Engineer: The target is the bacterial UPF0102 protein DRQ17_01990.

Target sequence: MVHAPYTGGHSDLSPKYRDIGEKTAVDFLLKKGYKILEKNFRFGKLEVDIIALKNDTIVFVEVKRREKSDFGSPEEFVDARKQRRVMKVAKFYMSRNGLFDTHHVRFDVISITGEEILHIEGAYREH

Starting minibinder: GIVKARLPVPNEGGEPPVTVDVEYDKDDDDDLAIEADATDVDTGKKYWALLWYENGTLKAQIAPQ

Computed backbone of the complex, before any changes:
Amino acid sequence: MVHAPYTGGHSDLSPKYRDIGEKTAVDFLLKKGYKILEKNFRFGKLEVDIIALKNDTIVFVEVKRREKSDFGSPEEFVDARKQRRVMKVAKFYMSRNGLFDTHHVRFDVISITGEEILHIEGAYREH
Amino acid sequence: GIVKARLPVPNEGGEPPVTVDVEYDKDDDDDLAIEADATDVDTGKKYWALLWYENGTLKAQIAPQ
């Protein structure tokens, strides 16, 4: 036997989360009233860290861990190519689930610096 | 330039795979994420397609339009 599967409660990190940053972001979003729809969602070769729901908005969230004293605009957390890729994932996710007629789309960033969390709602959008 | 390809798309959940015709720009600036329209060759149903190359082979994943 290579290893035993680990099964645990709500606070366990294995195997529900990729890393502690993802768990921190999920917990943060839940406390703000979001529902978590997907974690580490993949479509083809593309990936989005978290897909969440609040009210009538589907939110595609990228989680970034930063060193202390880093500063910058929200766009500096997700480069333009990644932004375009996330927007493509959003299109396919919304289409696959029939959500375009009933929900809006938003792209957020959660930046984690040590213990501090910065949630940037609407960090970028389609131009 | 624009090229055409016919390729299988694996289905999830035990459904049979679909075969689609796609038309895409081979010079797209993100070769891991080429968008295209796709048409099921058997039914004519339209899909959005995401295309990428994997070891020289064109792959696709689709979503309904």
């Amino acid at each position: 036997m290579v290893h035993a599967p680990y099964t645990g409660g709500h606070s366990d990190l294995s195997p529900k989360y990729r890393d502690i940053g993802e768990k921190t972001a999920v917990d943060f979003l839940l406390k703000k009233g979001y529902k978590i729809l997907e974690k580490n969602f993949r479509f083809g070769k593309l990936e989005v860290d978290i897909i969440a729901l609040k009210n009538d908005t589907i939110v595609f969230v990228e989680v970034k861990r930063r060193e202390k004293s880093d500063f910058g605009s929200p766009e500096e957390f997700v480069d333009a190519r990644k932004q375009r890729r996330v927007m493509k994932v959003a299109k396919f996710y919304m289409s696959r689930n029939g959500l375009f007629d009933t929900h809006h789309v938003r792209f957020d960033v959660i930046s984690i610096t040590g213990e501090e969390i910065l949630h940037i709602e609407g960090a970028y959008r389609e131009h | 330039g624009i090229v055409k390809a016919r390729l299988p798309v694996p289905n999830e959940g035990g459904e049979p795979p679909v075969t689609v015709d796609v038309e895409y720009d081979k010079d797209d600036d993100d070769d891991l994420a080429i968008e295209a329209d796709a048409t099921d060759v058997d039914t004519g149903k339209k899909y959005w397609a995401l295309l990428w190359y994997e070891n020289g082979t064109l792959k696709a994943q689709i979503a309904p339009q």

Analyst: All structures and effects on binding here are computed predictions, not laboratory measurements.

Engineer: How does L32V+L50P change binding?

Analyst: It sharply erodes predicted binding, and no reliable pose emerges. In the starting binder, loop residue Leu32 only grazes the target, while Leu50 on strand 4 rests against target Phe43, Leu46 and Phe92. Proline probably disrupts that strand and its hydrophobic packing, though the edits aren't separated.

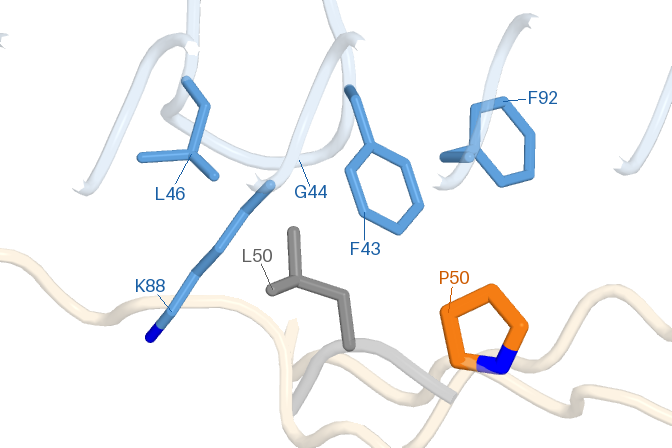
L50P near target Phe43, Leu46 and Phe92, with the old side chain gray, the new one orange and target residues blue. Here and below, any dashes link polar atoms that lie close in one sampled model; the description keeps to bonds found in a majority of the models.

Engineer: Is W48D+L50W favourable or unfavourable?

Analyst: Very unfavourable in the prediction, with no dependable pose. Binder Trp48, also on strand 4, normally covers target Lys91 and Phe92. Aspartate removes that broad surface, and tryptophan may crowd position 50. Either could be responsible.

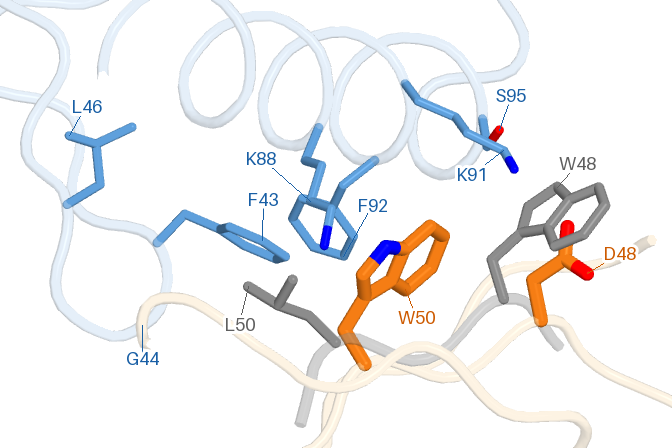
W48D+L50W near target Phe43, Lys91 and Phe92.

Engineer: Is L50W+Q61Y bad news for binding?

Analyst: Yes, predicted binding suffers badly, and the binder's placement is uncertain. Its original Gln61, on strand 5, touches target Phe43 and hydrogen-bonds to the Gly44 backbone. Two bulky rings may be too much around target Phe43.

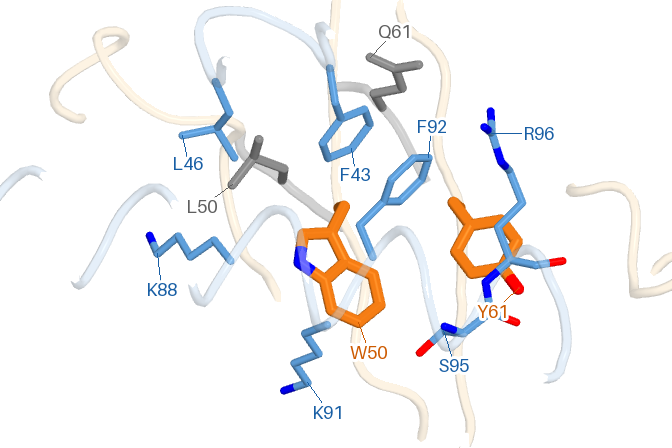
L50W+Q61Y near target Phe43, Leu46 and Phe92.

Engineer: Would you expect E54R+A63V to destabilise the complex?

Analyst: No, stability likely stays about the same, so the start remains the running best. Binder position 54, on strand 4, loses its salt bridge to target Lys45. On strand 5, Val63 keeps alanine's contacts with target Phe92 and Arg96 and adds Phe43. The loss and gain may cancel, or both may matter little.

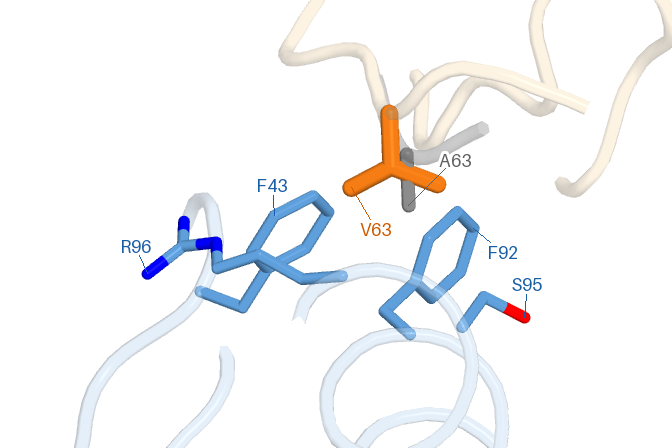
A63V near target Phe43, Phe92 and Arg96.

Engineer: Is the W52F+Q61R design a stronger or weaker binder than the running best?

Analyst: Stronger, by prediction, and both edits carry forward. On strand 4, Phe52 lies against target Phe43 and Gly44, where tryptophan met Gly44 and Lys45. Binder Arg61 keeps the contact with target Phe43, adds Phe92, and hydrogen-bonds to the backbone of Arg42 instead of Gly44. Fuller coverage of the target's two aromatic rings plausibly helps, but neither edit can be credited alone.

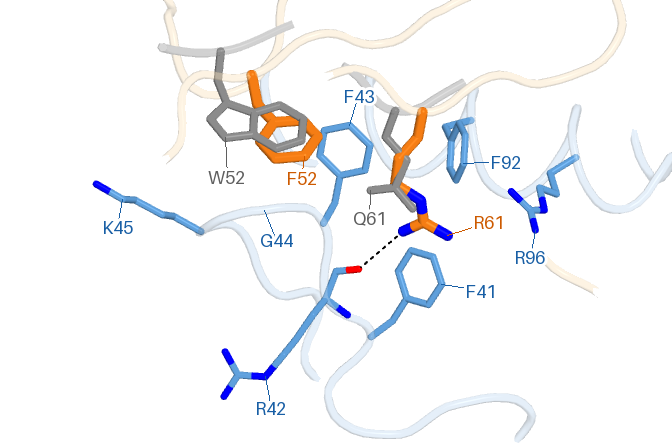
W52F+Q61R near target Arg42, Phe43, Gly44 and Phe92.

Engineer: What does D30S do to binding?

Analyst: It erodes modelled binding. The binder's loop residue Asp30 forms a salt bridge with target Arg85, whereas the shorter, neutral serine only brushes Arg81 and Arg85. Binder Asp31 picks up a bridge to target Arg84, apparently without making up the loss.

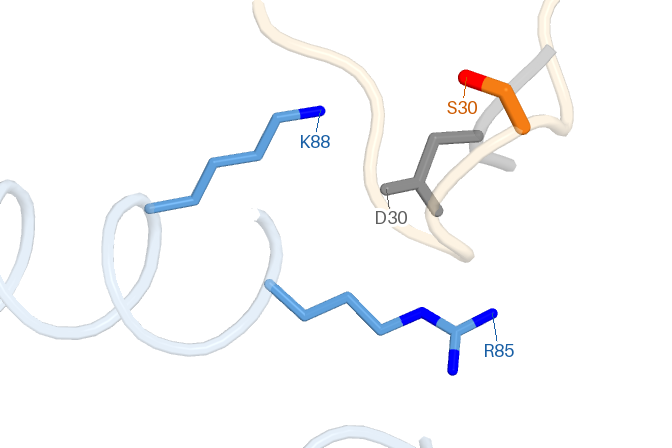
D30S near target Arg85 and Lys88.

Engineer: Is E12D+I62E favourable for binding?

Analyst: It's predicted to be strongly unfavourable, with no trustworthy pose. In the running best, loop residue Glu12 forms a salt bridge with target Arg96, and Ile62 on strand 5 scarcely meets the target. Aspartate may fall short of that arginine, or a charge at 62 may unsettle the binder's sheet.

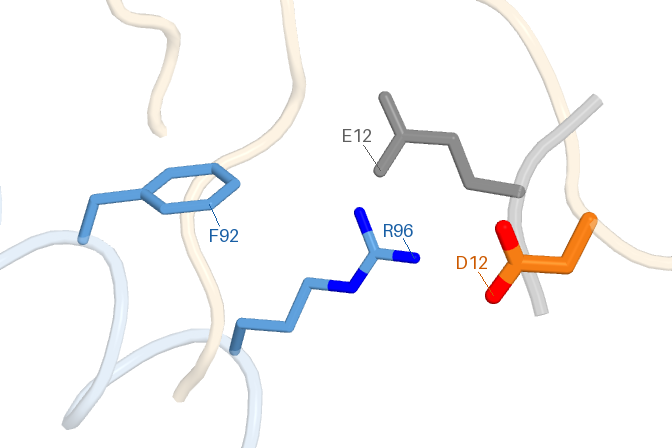
E12D, overlaid on the earlier design's pose, near target Phe92 and Arg96.

Engineer: Does R61Y spell trouble?

Analyst: Yes, computed binding suffers greatly. Tyrosine touches target Phe43 and Gly44 but gives up the Arg42 backbone hydrogen bond and the Phe92 contact. Binder Phe52 also loses target Phe43. Arginine's flexible stem and hydrogen-bonding tip seem to suit this spot much better than a rigid ring.

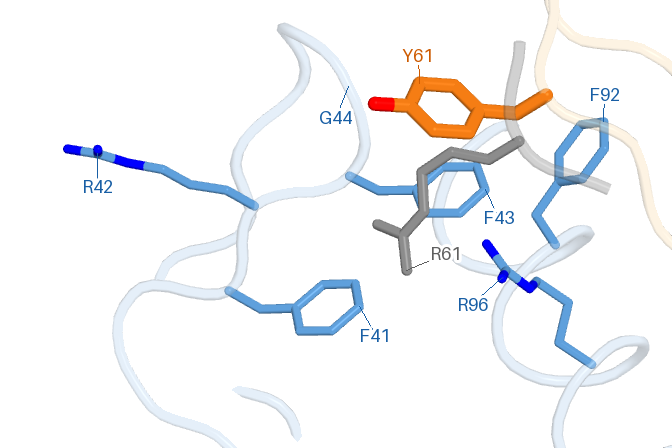
R61Y near target Arg42, Phe43, Gly44 and Phe92.

Engineer: Should D30R+L50W destabilise the complex?

Analyst: Yes, severe destabilisation is expected, and no convincing pose appears. Arginine puts a positive charge where Asp30 paired with target Arg85. Tryptophan replaces a leucine now nestled against target Phe43, Lys88 and Val89. Repulsion and crowding are both plausible.

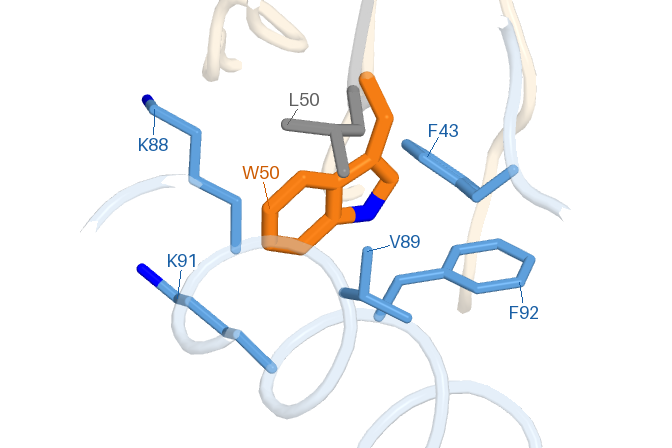
L50W near target Phe43, Lys88 and Val89.

Engineer: Does D30N make a stronger binder or a weaker one?

Analyst: A weaker one, as modelled. Asparagine is about aspartate's size but uncharged, and it loses the bridge to target Arg85 without finding another lasting contact. Together with serine, this suggests that the negative charge is what counts.

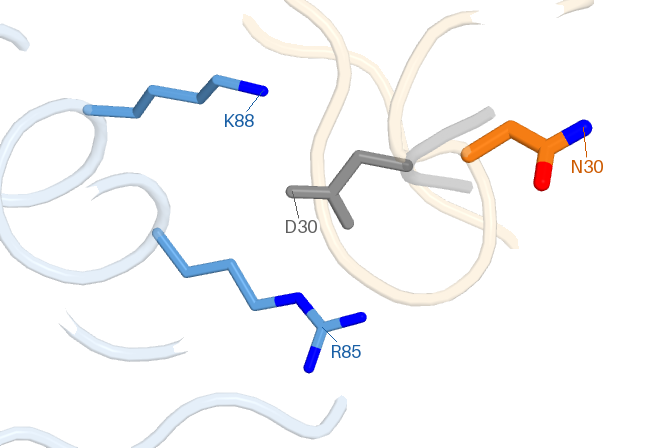
D30N near target Arg85 and Lys88.

Engineer: Briefly, how does A33M affect binding?

Analyst: It boosts predicted binding and joins the running best. Alanine in this binder loop touches only target Lys88. Methionine keeps the backbone hydrogen bond to that lysine and reaches target Phe43, Leu46, Arg85 and Val89. Its long, flexible side chain probably fills a largely hydrophobic hollow.

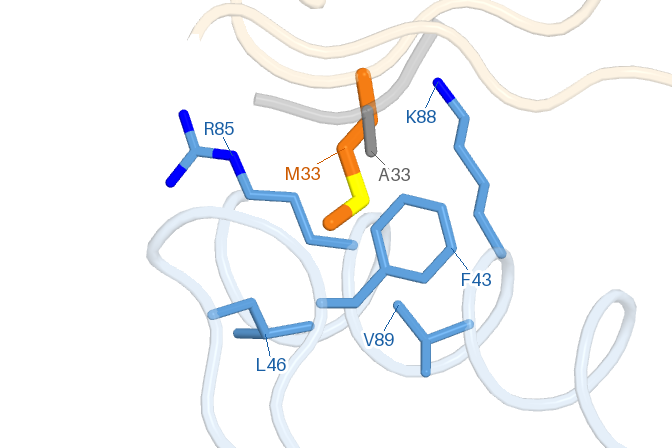
A33M near target Phe43, Leu46, Arg85 and Val89.

Engineer: Would you call D31Q+I62A favourable or unfavourable?

Analyst: Highly unfavourable for predicted binding. Loop residue Asp31 only skims target Arg81 and Arg85, and glutamine holds no contact. Position 62 loses its backbone hydrogen bond to target Arg96, and binder Leu50 loses target Val89. Alanine has the same backbone groups, so isoleucine may help position the strand, though the lost charge at 31 could also matter.

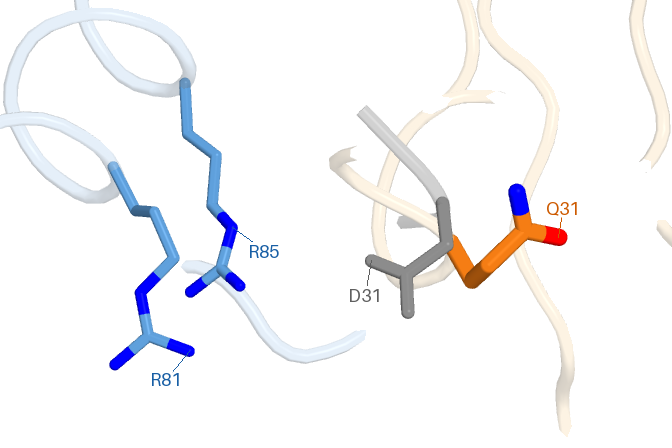
D31Q near target Arg81 and Arg85.

Engineer: Is L32I+F52Y bad news?

Analyst: No, the prediction is about neutral, and neither edit is kept. Ile32 touches target Arg85 as leucine does, and Tyr52 retains the ring's contacts with target Phe43 and Gly44. Both conservative swaps appear tolerated.

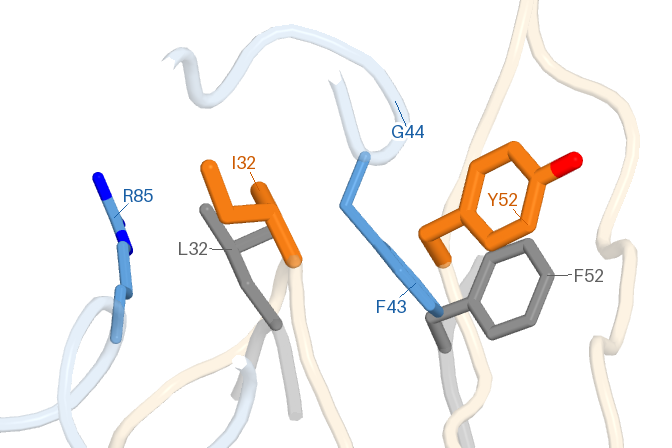
L32I+F52Y near target Phe43, Gly44 and Arg85.

Engineer: Do you expect D31W to destabilise the complex?

Analyst: Yes, it's likely destabilised. Tryptophan finds no stable contact, but aspartate only fringes target Arg81 and Arg85, so the contacts explain little. Longer-range attraction to those arginines may be lost.

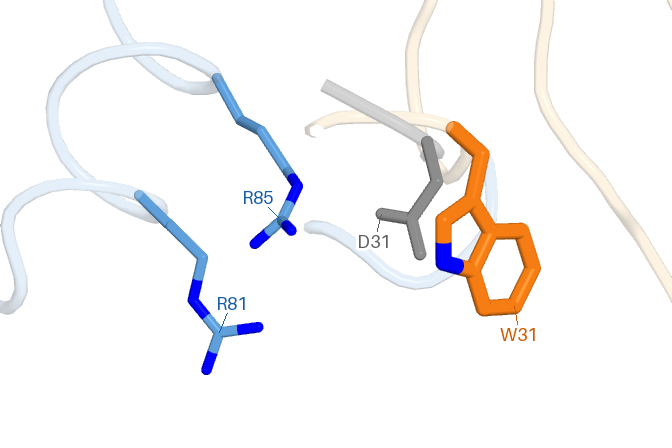
D31W near target Arg81 and Arg85.

Engineer: Which describes G13D+M33V better, stronger or weaker?

Analyst: Neither; it's predicted to bind about equally, and the running best stands. Valine keeps the backbone hydrogen bond and meets target Leu46, Arg85 and Lys88, but no longer Phe43 or Val89. Loop position 13, previously out of contact, gains a salt bridge to target Arg96, which may offset the reduced packing.

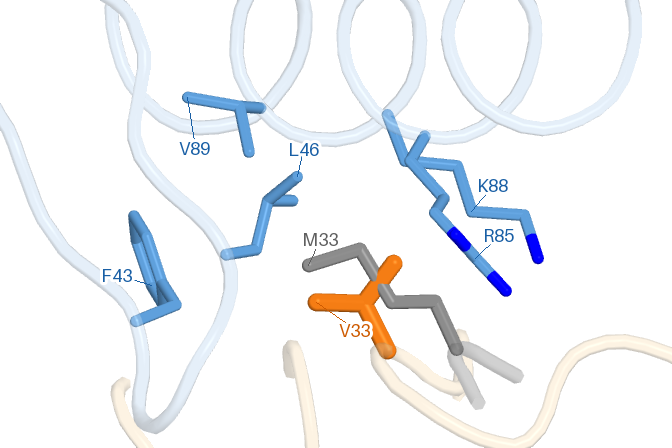
M33V near target Phe43, Leu46, Arg85 and Lys88.

Engineer: How does binding change with L50W+I62Q?

Analyst: Predicted binding falls steeply, leaving no credible pose. The edits replace Leu50, seated against target Phe43, Lys88 and Val89, and Ile62, whose backbone bonds to target Arg96. Every design with Trp50 fares this way, suggesting too little room, though each carries a second edit.

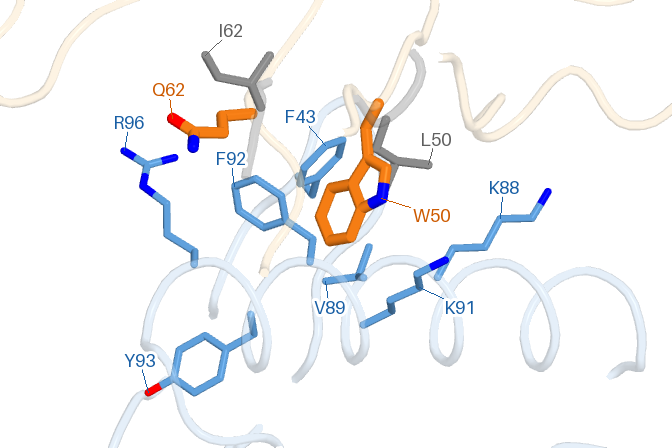
L50W+I62Q, overlaid on the earlier design's pose, near target Phe43, Val89, Phe92 and Arg96.

Engineer: Is L32D+T57K favourable or unfavourable?

Analyst: Favourable in the prediction, and both edits are kept. Position 32 trades leucine's packing against target Arg85 for a salt bridge with Arg81. Position 57, on strand 5, has no lasting target contact before or after. Another acid facing the arginine-rich helix is an appealing explanation, but its effect isn't isolated.

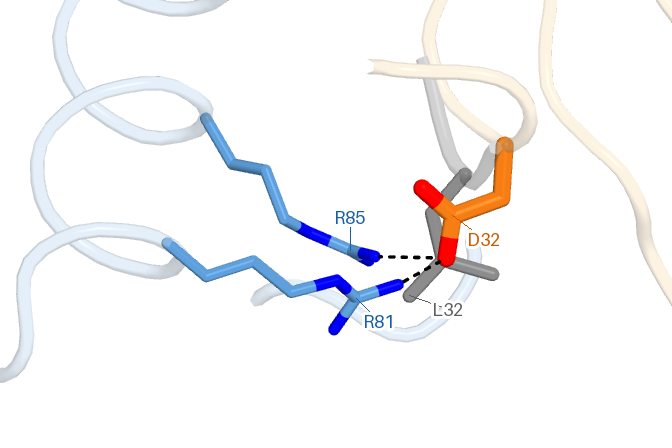
L32D near target Arg81 and Arg85.

Engineer: Which design is best overall?

Analyst: The one carrying L32D+A33M+W52F+T57K+Q61R, which is predicted to bind far better than the start, with a confidently modelled interface.

Its sequence: GIVKARLPVPNEGGEPPVTVDVEYDKDDDDDDMIEADATDVDTGKKYWALLFYENGKLKARIAPQ

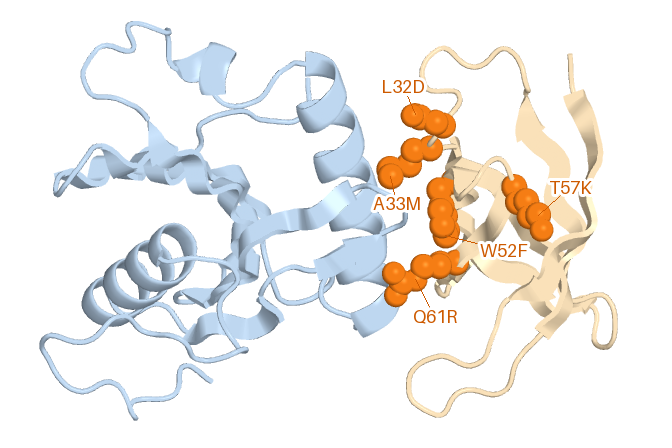
The final complex, with the target pale blue, the binder pale orange and side chains that differ from the start as orange spheres.

Engineer: What does this target want from a binder?

Analyst: The predictions favour well-fitted hydrophobic cover over target Phe43, Leu46, Val89 and Phe92. The binder supplies it with a long, flexible Met33, a broad Trp48, a moderately sized Leu50 and an aromatic ring at 52, either phenylalanine or tyrosine. Its Arg61 spans both target phenylalanines while bonding to the target's Arg42 backbone.

Around that patch, they favour acids facing the target's basic residues. In the final design, binder Asp30 pairs with target Arg84 rather than its earlier partner Arg85, and binder Asp32, Glu35 and Glu12 pair with target Arg81, Lys91 and Arg96 respectively.

They argue against removing the binder's negative charge at 30 or 31 and against tyrosine at 61. On evidence from paired edits only, they also disfavour proline or tryptophan at 50, aspartate at 48, and replacing Ile62.